The target was the bacterial large ribosomal subunit protein bL21.

Target sequence: MFAILKTGGKQYTVKPGDIIDVEKIEAEKGGTIELKNILAVSDDKKFNIGNPYLDNASVEAEVVDQIRGKKVVVFKRKPKKDYKRKYGHRQYFTKLKVKEIKV

Starting binder sequence: GDYEMKAEIRRQLKFYSSIYNRLGALNFKLEEKAKTSPKAAEASKRVKRKIEIVKDKLVNLIDLLNQ

Modelled complex:
Amino acid sequence: MFAILKTGGKQYTVKPGDIIDVEKIEAEKGGTIELKNILAVSDDKKFNIGNPYLDNASVEAEVVDQIRGKKVVVFKRKPKKDYKRKYGHRQYFTKLKVKEIKV
Amino acid sequence: GDYEMKAEIRRQLKFYSSIYNRLGALNFKLEEKAKTSPKAAEASKRVKRKIEIVKDKLVNLIDLLNQ
């Protein structure tokens, strides 16, 4: 049994017990969240596809951690007066443990 | 155009979903027989590999459809 879900503009294929890092979700570490943007679900006998989302499907997950990702630096040709205006942009992720696919 | 591309993706989704479902049903039977048959257990492993290939195709088609 697995689900395909979309969160933070990205697609993830998950099954119960999986640990995934997704685009940041506002939630407390140790809390439980419900992901409702489910594109497809398989129960090992039938593959069900939404249009675009399945109305009666969700994924329950536990928030394991809030993770600070690597710094992403965008650095182009230097401007004439302000060469050192580079800024580090860190990407943040939420580590989830998938608990249940609800259909 | 975009409508025609998505229609083709949906046709492929229906096709590979059918294969996925048939392989799943076959593997369900093979896993039952594998309790007493080493040949069925080996066949189940081969079918599981095919299931993973078809699953990867479905995942990619879903991604293309919902960009």
């Amino acid at each position: 049994m697995f689900a395909i879900l979309k969160t933070g503009g990205k697609q993830y294929t998950v099954k119960p017990g999986d640990i995934i890092d997704v685009e940041k979700i506002e939630a407390e570490k140790g809390g439980t969240i419900e992901l409702k943007n489910i594109l497809a679900v398989s129960d090992d006998k039938k593959f069900n596809i939404g249009n675009p989302y399945l109305d009666n499907a969700s994924v329950e997950a536990e928030v394991v951690d809030q993770i600070r990702g690597k710094k992403v630096v965008v650095f182009k040709r230097k401007p004439k007066k302000d060469y050192k205006r580079k800024y580090g942009h860190r990407q943040y992720f939420t580590k989830l443990k998938v608990k249940e696919i609800k259909v | 155009g975009d409508y025609e591309m998505k229609a083709e993706i949906r046709r492929q989704l229906k096709f590979y979903s059918s294969i996925y479902n048939r392989l799943g049903a076959l593997n369900f039977k093979l896993e039952e027989k594998a309790k007493t048959s080493p040949k069925a257990a080996e066949a189940s492993k081969r079918v599981k590999r095919k299931i993973e290939i078809v699953k990867d195709k479905l995942v990619n088609l879903i991604d293309l459809l919902n960009q």

All structures and effects on binding described here were predicted by a model, and none was measured.

## Mutant 1: N66S

The edit N66S, near the end of the binder's second helix, lowered predicted affinity. N66 had rested against target L39 and made a hydrogen bond from its backbone to target K6. Serine kept both interactions, so the contacts did not explain the decline. The starting design remained the parent sequence.

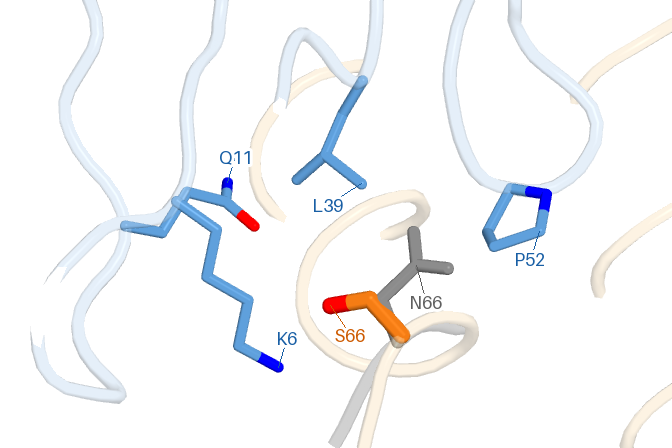
N66S beside target K6, Q11, L39 and P52, with the old side chain in gray, the new one in orange and target residues in blue. Throughout, dashed lines are the polar contacts of just the one model drawn; the text follows the consensus of the predictions, so the two can differ.

## Mutant 2: L13V, Y20E, N21L, V59L

With L13V, Y20E and N21L in the first helix and V59L in the second, the mutant was far less likely to bind, by the model. In the parent sequence, L13 lay against target I49, and Y20 covered target F2 and S42, hydrogen bonding to the serine. Binder N21 touched target K46 and bonded to the backbone of target F47, while the backbone of binder V59 bonded to target Q11.

The mutant could not be placed reliably and was dropped. Losing both an aromatic ring and a hydrogen-bonding amide may have been costly, but no edit was isolated.

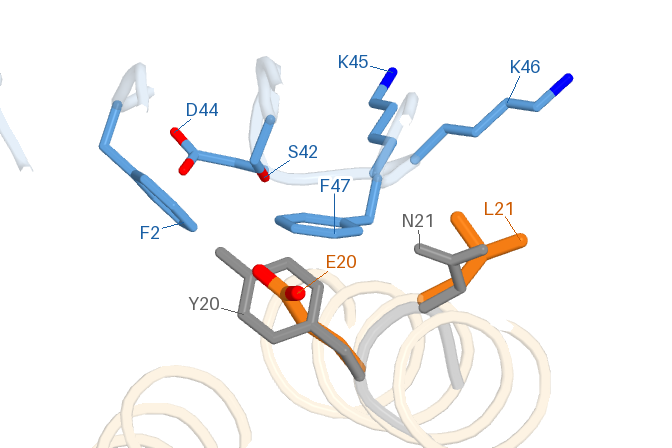
Y20E and N21L laid onto the parent sequence's pose, near target F2, S42, K46 and F47.

## Mutant 3: V59M, D63E

Predicted affinity fell steeply when V59M and D63E were made together. These positions sat a turn apart on the second helix, each with a backbone hydrogen bond to target Q11. Both edits lengthened a side chain, which might have hindered that close approach, but there was no dependable complex to show whether either did. The parent sequence was kept.

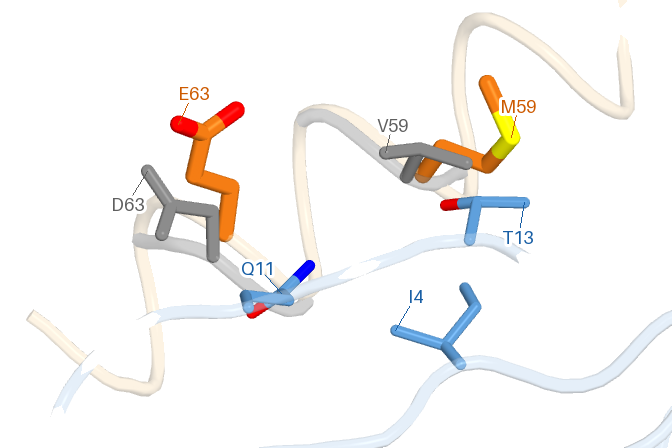
V59M and D63E with target I4, Q11 and T13.

## Mutant 4: R10E, N21M, L58Q, I62V

The combination of R10E, N21M, L58Q and I62V was expected to be a much weaker binder. Its pose shifted. On the first helix, R10 had hydrogen bonded to target N51, whereas E10 lay against target I49, and M21 met target F2 instead of K46 and F47. On the second, Q58 traded leucine's contact with target F47 for a hydrogen bond to target T13, while V62 still reached target I4 and L39.

Binder L13 and K14 moved onto target F47, and binder S17 onto target F2. Binder K55 lost target F2, and the backbone bonds from binder V59 and N66 disappeared. The new contacts apparently did not compensate for the old ones, and all four edits were discarded.

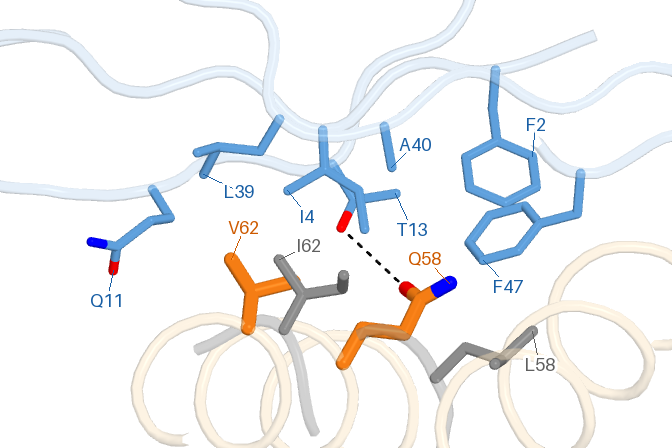
I62V and L58Q among target F2, I4, T13, L39 and F47.

## Mutant 5: L13Y, Y20S, I62W, N66W

The modelled interaction got far weaker with L13Y, Y20S, I62W and N66W. Large rings replaced binder residues that had fitted against target I49, I4 and L39, while the ring that had covered target F2 and S42 was removed. Crowding in one place and a gap in another seemed plausible, although the model found no convincing arrangement in which to check this. Nothing was carried forward.

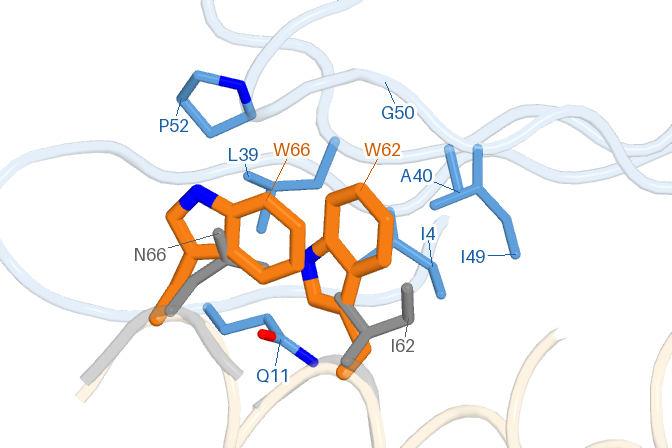
I62W and N66W superimposed on the parent sequence's pose, with target I4, Q11, L39, I49 and P52.

## Mutant 6: K55N

The single edit K55N, in the second helix, made predicted affinity much lower. K55 had leaned on target F2, and with asparagine the binder had no well-defined placement. Lysine carries a long hydrocarbon stretch beneath its charge, which can lie along an aromatic ring, and the shorter asparagine probably lacked that reach. K55 stayed.

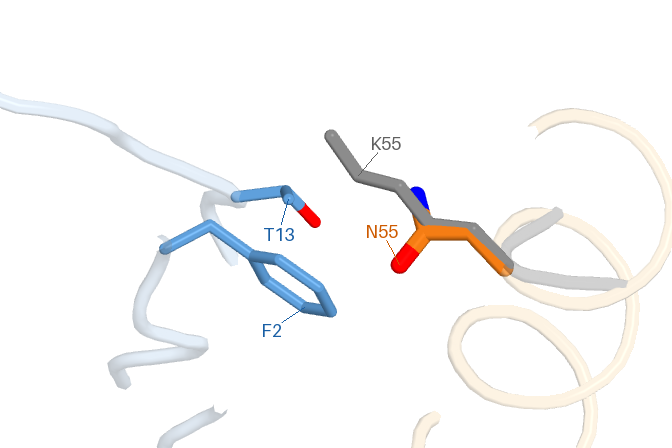
K55N laid onto the parent sequence's pose, next to target F2 and T13.

## Mutant 7: N21D

Predicted affinity rose with N21D, in the first helix. Like asparagine, aspartate sat against target K46 and hydrogen bonded to the backbone of target F47. The two side chains are nearly the same shape, so the likely difference was charge: a carboxylate accepts hydrogen bonds well and would complement the adjacent target lysine. This mutant became the parent sequence.

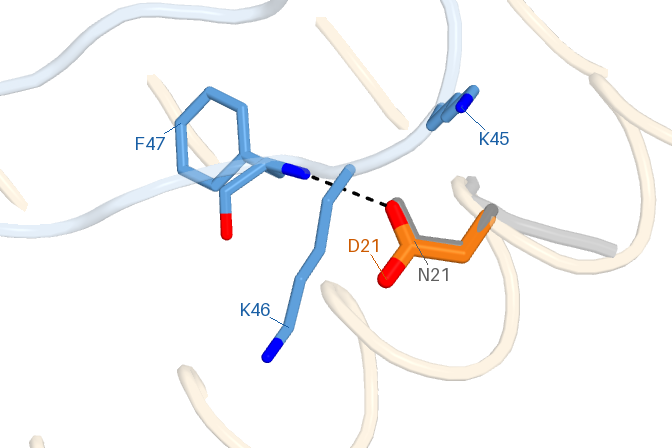
N21D with target K45, K46 and F47.

## Mutant 8: I62L

The edit I62L left predicted affinity about the same. In the parent sequence, I62 reached from the second helix to target I4, L39 and F47. Leucine kept I4 and F47 but gave up L39, suggesting that this nonpolar patch tolerated different branching at the same side-chain size. The edit was not adopted at this step.

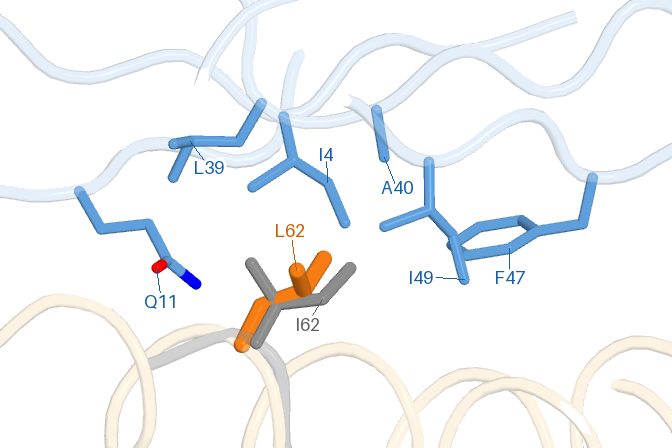
I62L among target I4, L39, F47 and I49.

## Mutant 9: F28M

With F28M, in the first helix, the mutant was about as likely to bind as the parent sequence, by the model. F28 had no consistent partner on the target, and methionine only grazed target D44, probably too lightly to matter. The parent sequence was unchanged.

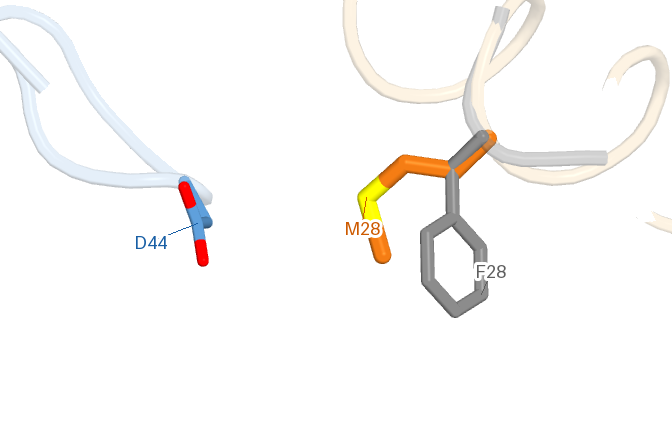
F28M near target D44.

## Mutant 10: R10Q, D21Q, V59T, I62A

Together, R10Q, D21Q, V59T and I62A brought a large fall in predicted affinity. Binder R10 and D21 had supplied hydrogen bonds to target N51 and the target F47 backbone. Binder V59 and I62 had both touched target I4, with I62 also reaching target L39 and F47.

No trustworthy pose emerged. The edits removed two charges and reduced the nonpolar surface facing the target's strands, and either change could have contributed. The mutant was set aside.

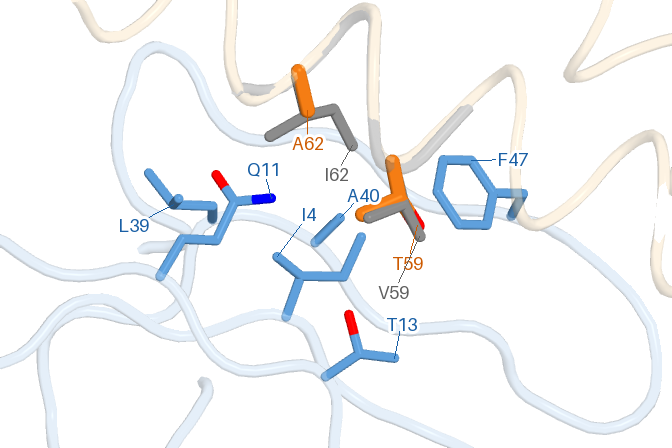
I62A and V59T overlaid on the parent sequence's pose, with target I4, Q11, L39 and F47.

## Mutant 11: P38G

The modelled interaction was essentially unchanged by P38G. Neither proline nor glycine at this second-helix position made lasting contact with the target, which probably explained why so large a change in backbone flexibility mattered so little. P38 was retained.

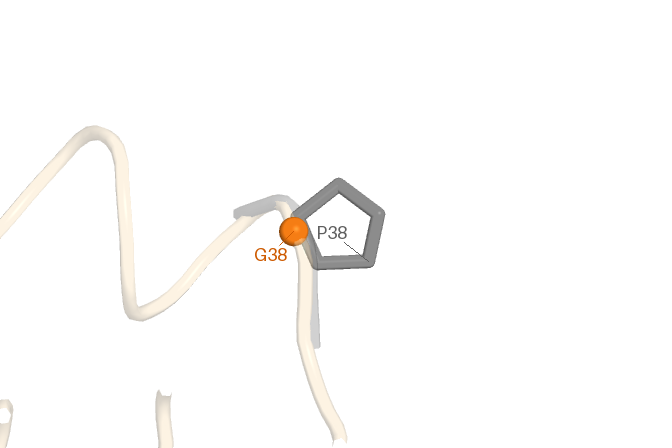
P38G, with no target residue close enough to be drawn.

## Mutant 12: R10S, Y20T, D21E, D63S

A mutant carrying R10S, Y20T, D21E and D63S was expected to be a far weaker binder. The original residues had all made hydrogen bonds, to target N51, S42, F47 and Q11 respectively, and binder Y20 had also lain against target F2 and F47.

The model could not settle on a complex. Threonine offered much less surface than tyrosine, and glutamate kept the charge at position 21 but extended it, perhaps too far for the bond to the target backbone. These effects could not be separated, and the parent sequence stood.

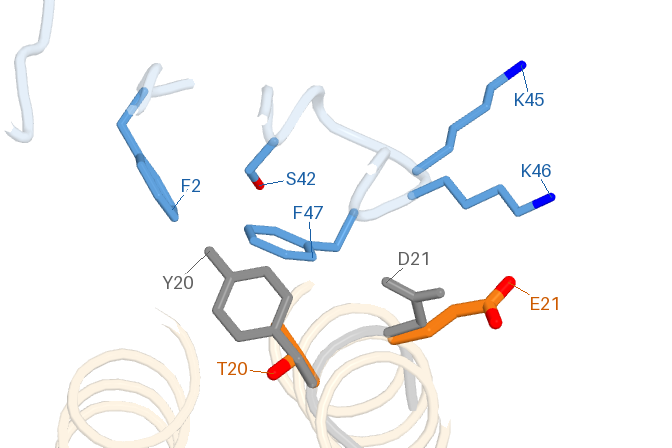
D21E and Y20T laid onto the parent sequence's pose, beside target F2, S42, K46 and F47.

## Mutant 13: F28M, I62L

Pairing F28M with I62L made no appreciable difference to predicted affinity. Each behaved as it had alone: binder M28 brushed target D44, and binder L62 held target I4 and F47 without L39. There was no sign that the two reinforced each other, and the parent sequence still carried only N21D.

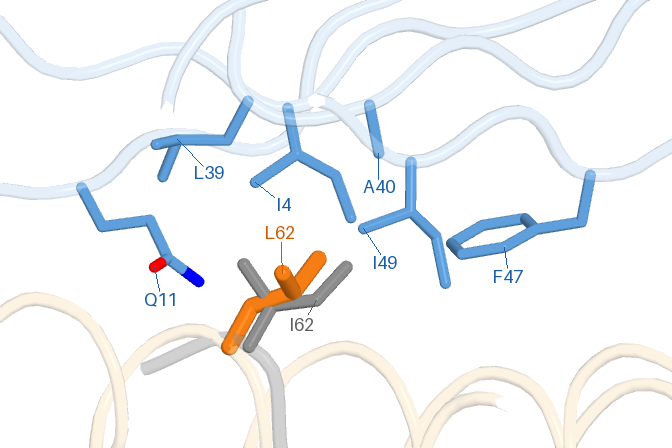
I62L in the paired mutant, with target I4, L39, F47 and I49.

## Mutant 14: F28M, I62L, D63E, L65V

The modelled interaction got stronger with F28M, I62L, D63E and L65V. Binder M28 again skimmed target D44, and L62 now touched only target I4. Binder E63 kept the backbone bond to target Q11, while position 65 had no regular target contact before or after. Binder R10 lost its hydrogen bond to target N51.

These contacts did not account for the gain. Comparison with mutant 13 pointed to D63E, L65V or both, at least in this background. The result also suggested that the problem in mutant 3 had been V59M or the pairing, although that mutant had a different parent sequence. All four edits joined N21D in the new parent sequence.

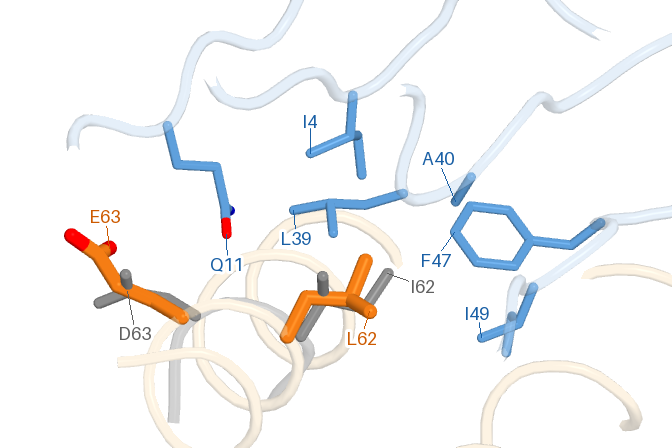
I62L and D63E with target I4, Q11, L39 and F47.

## Mutant 15: L13F

After the first-helix edit L13F, the design was much less likely to bind, by the model. Leucine had nestled against target I49, whereas the phenylalanine mutant had no reliable position on the target. Both residues are hydrophobic, so the larger, rigid ring was probably a poor fit for the space. L13 was kept.

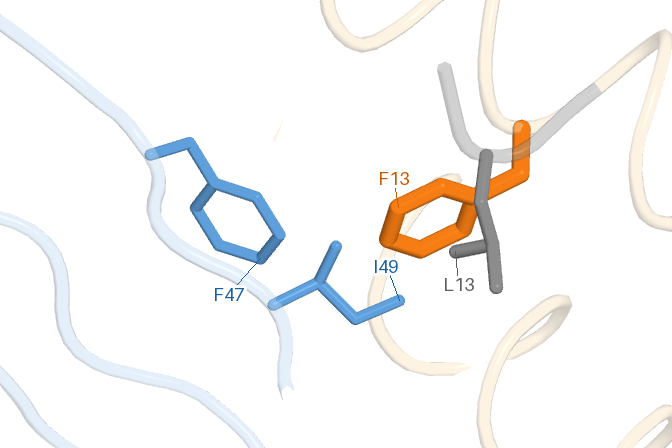
L13F beside target F47 and I49.

## Mutant 16: G24A, N60D

Predicted affinity was higher with G24A in the first helix and N60D in the second. G24 had made no persistent contact, but alanine's methyl group reached target K45, and binder Y20 gained a contact with target K46. Position 60 stayed out of the interface with either residue.

Added packing and alanine's greater preference for helices made G24A the easier explanation, though an effect of the new charge at D60 could not be excluded. Both edits entered the parent sequence.

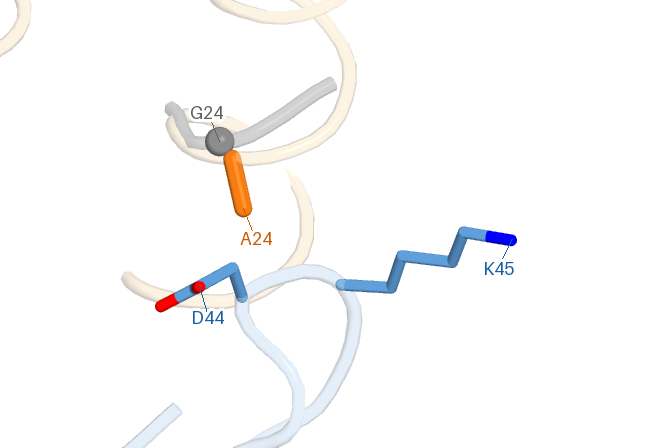
G24A near target D44 and K45.

## Mutant 17: S17F, K55L, E63Q, N66W

The edits S17F, K55L, E63Q and N66W sharply lowered predicted affinity. Binder S17 had sat against target F47 and binder K55 against target F2, while binder E63 and N66 had made backbone bonds to target Q11 and K6. The mutant's placement was too uncertain to assign new contacts. Rings at 17 and 66 may have crowded the interface, and leucine may have lacked lysine's reach, but the cause remained unresolved. The edits were rejected.

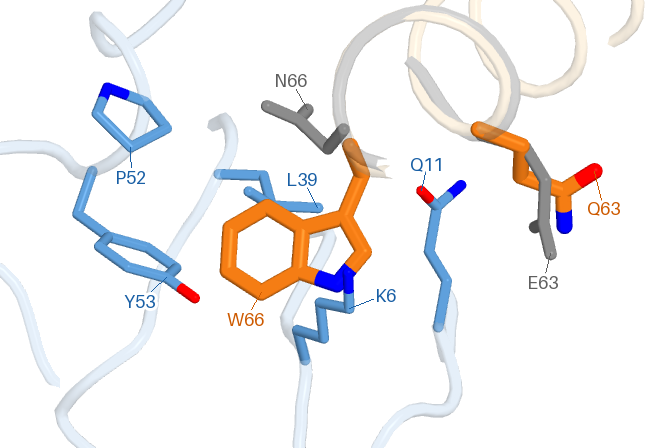
N66W and E63Q superimposed on the parent sequence's pose, with target K6, Q11, L39, P52 and Y53.

## The resulting design

The best design was mutant 16, which carried N21D, G24A, F28M, N60D, I62L, D63E and L65V. Its predicted affinity was far higher than that of the starting design, and its interface was modelled with confidence.

Final binder sequence: GDYEMKAEIRRQLKFYSSIYDRLAALNMKLEEKAKTSPKAAEASKRVKRKIEIVKDKLVDLLELVNQ

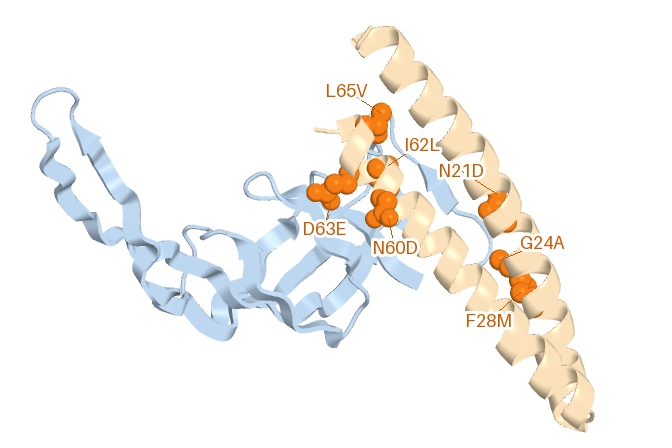
The whole final complex, with the target in pale blue, the binder in pale orange and side chains that differ from the start as orange spheres.

## What the predictions favored

The predictions favored two helices covering the nonpolar face of the target's strands with moderately sized aliphatic side chains. Binder L13 met target I49, L58 met target F47, V59 met target I4, and L62 bridged target I4 and F47. Isoleucine and leucine served about equally at 62. Binder S17 fitted against target F47, the long K55 reached target F2, and the Y20 ring spanned target F2, S42, K46 and F47, with a hydrogen bond to the serine.

Among the polar positions, the clearest preference was for a short acidic residue at binder 21, next to target K46 and bonded to the target F47 backbone. Nearby, binder A24 and M28 lay against target K45, though neither was shown to help alone. Binder R10 bonded to the backbone of target G50. The second helix's backbone bonded to target Q11 from positions 59 and 63, and to target K6 from position 66, where asparagine was preferred to serine.

The clearest things to avoid, each supported by a single edit, were phenylalanine at binder 13 and the short, polar asparagine at 55. Replacing binder Y20, shrinking 62, making 58 or 59 polar, or adding rings at 17, 62 or 66 also accompanied large predicted losses, but only in combination with other edits. Overall, the model favored keeping the size of the central side chains while adjusting charge and packing around them.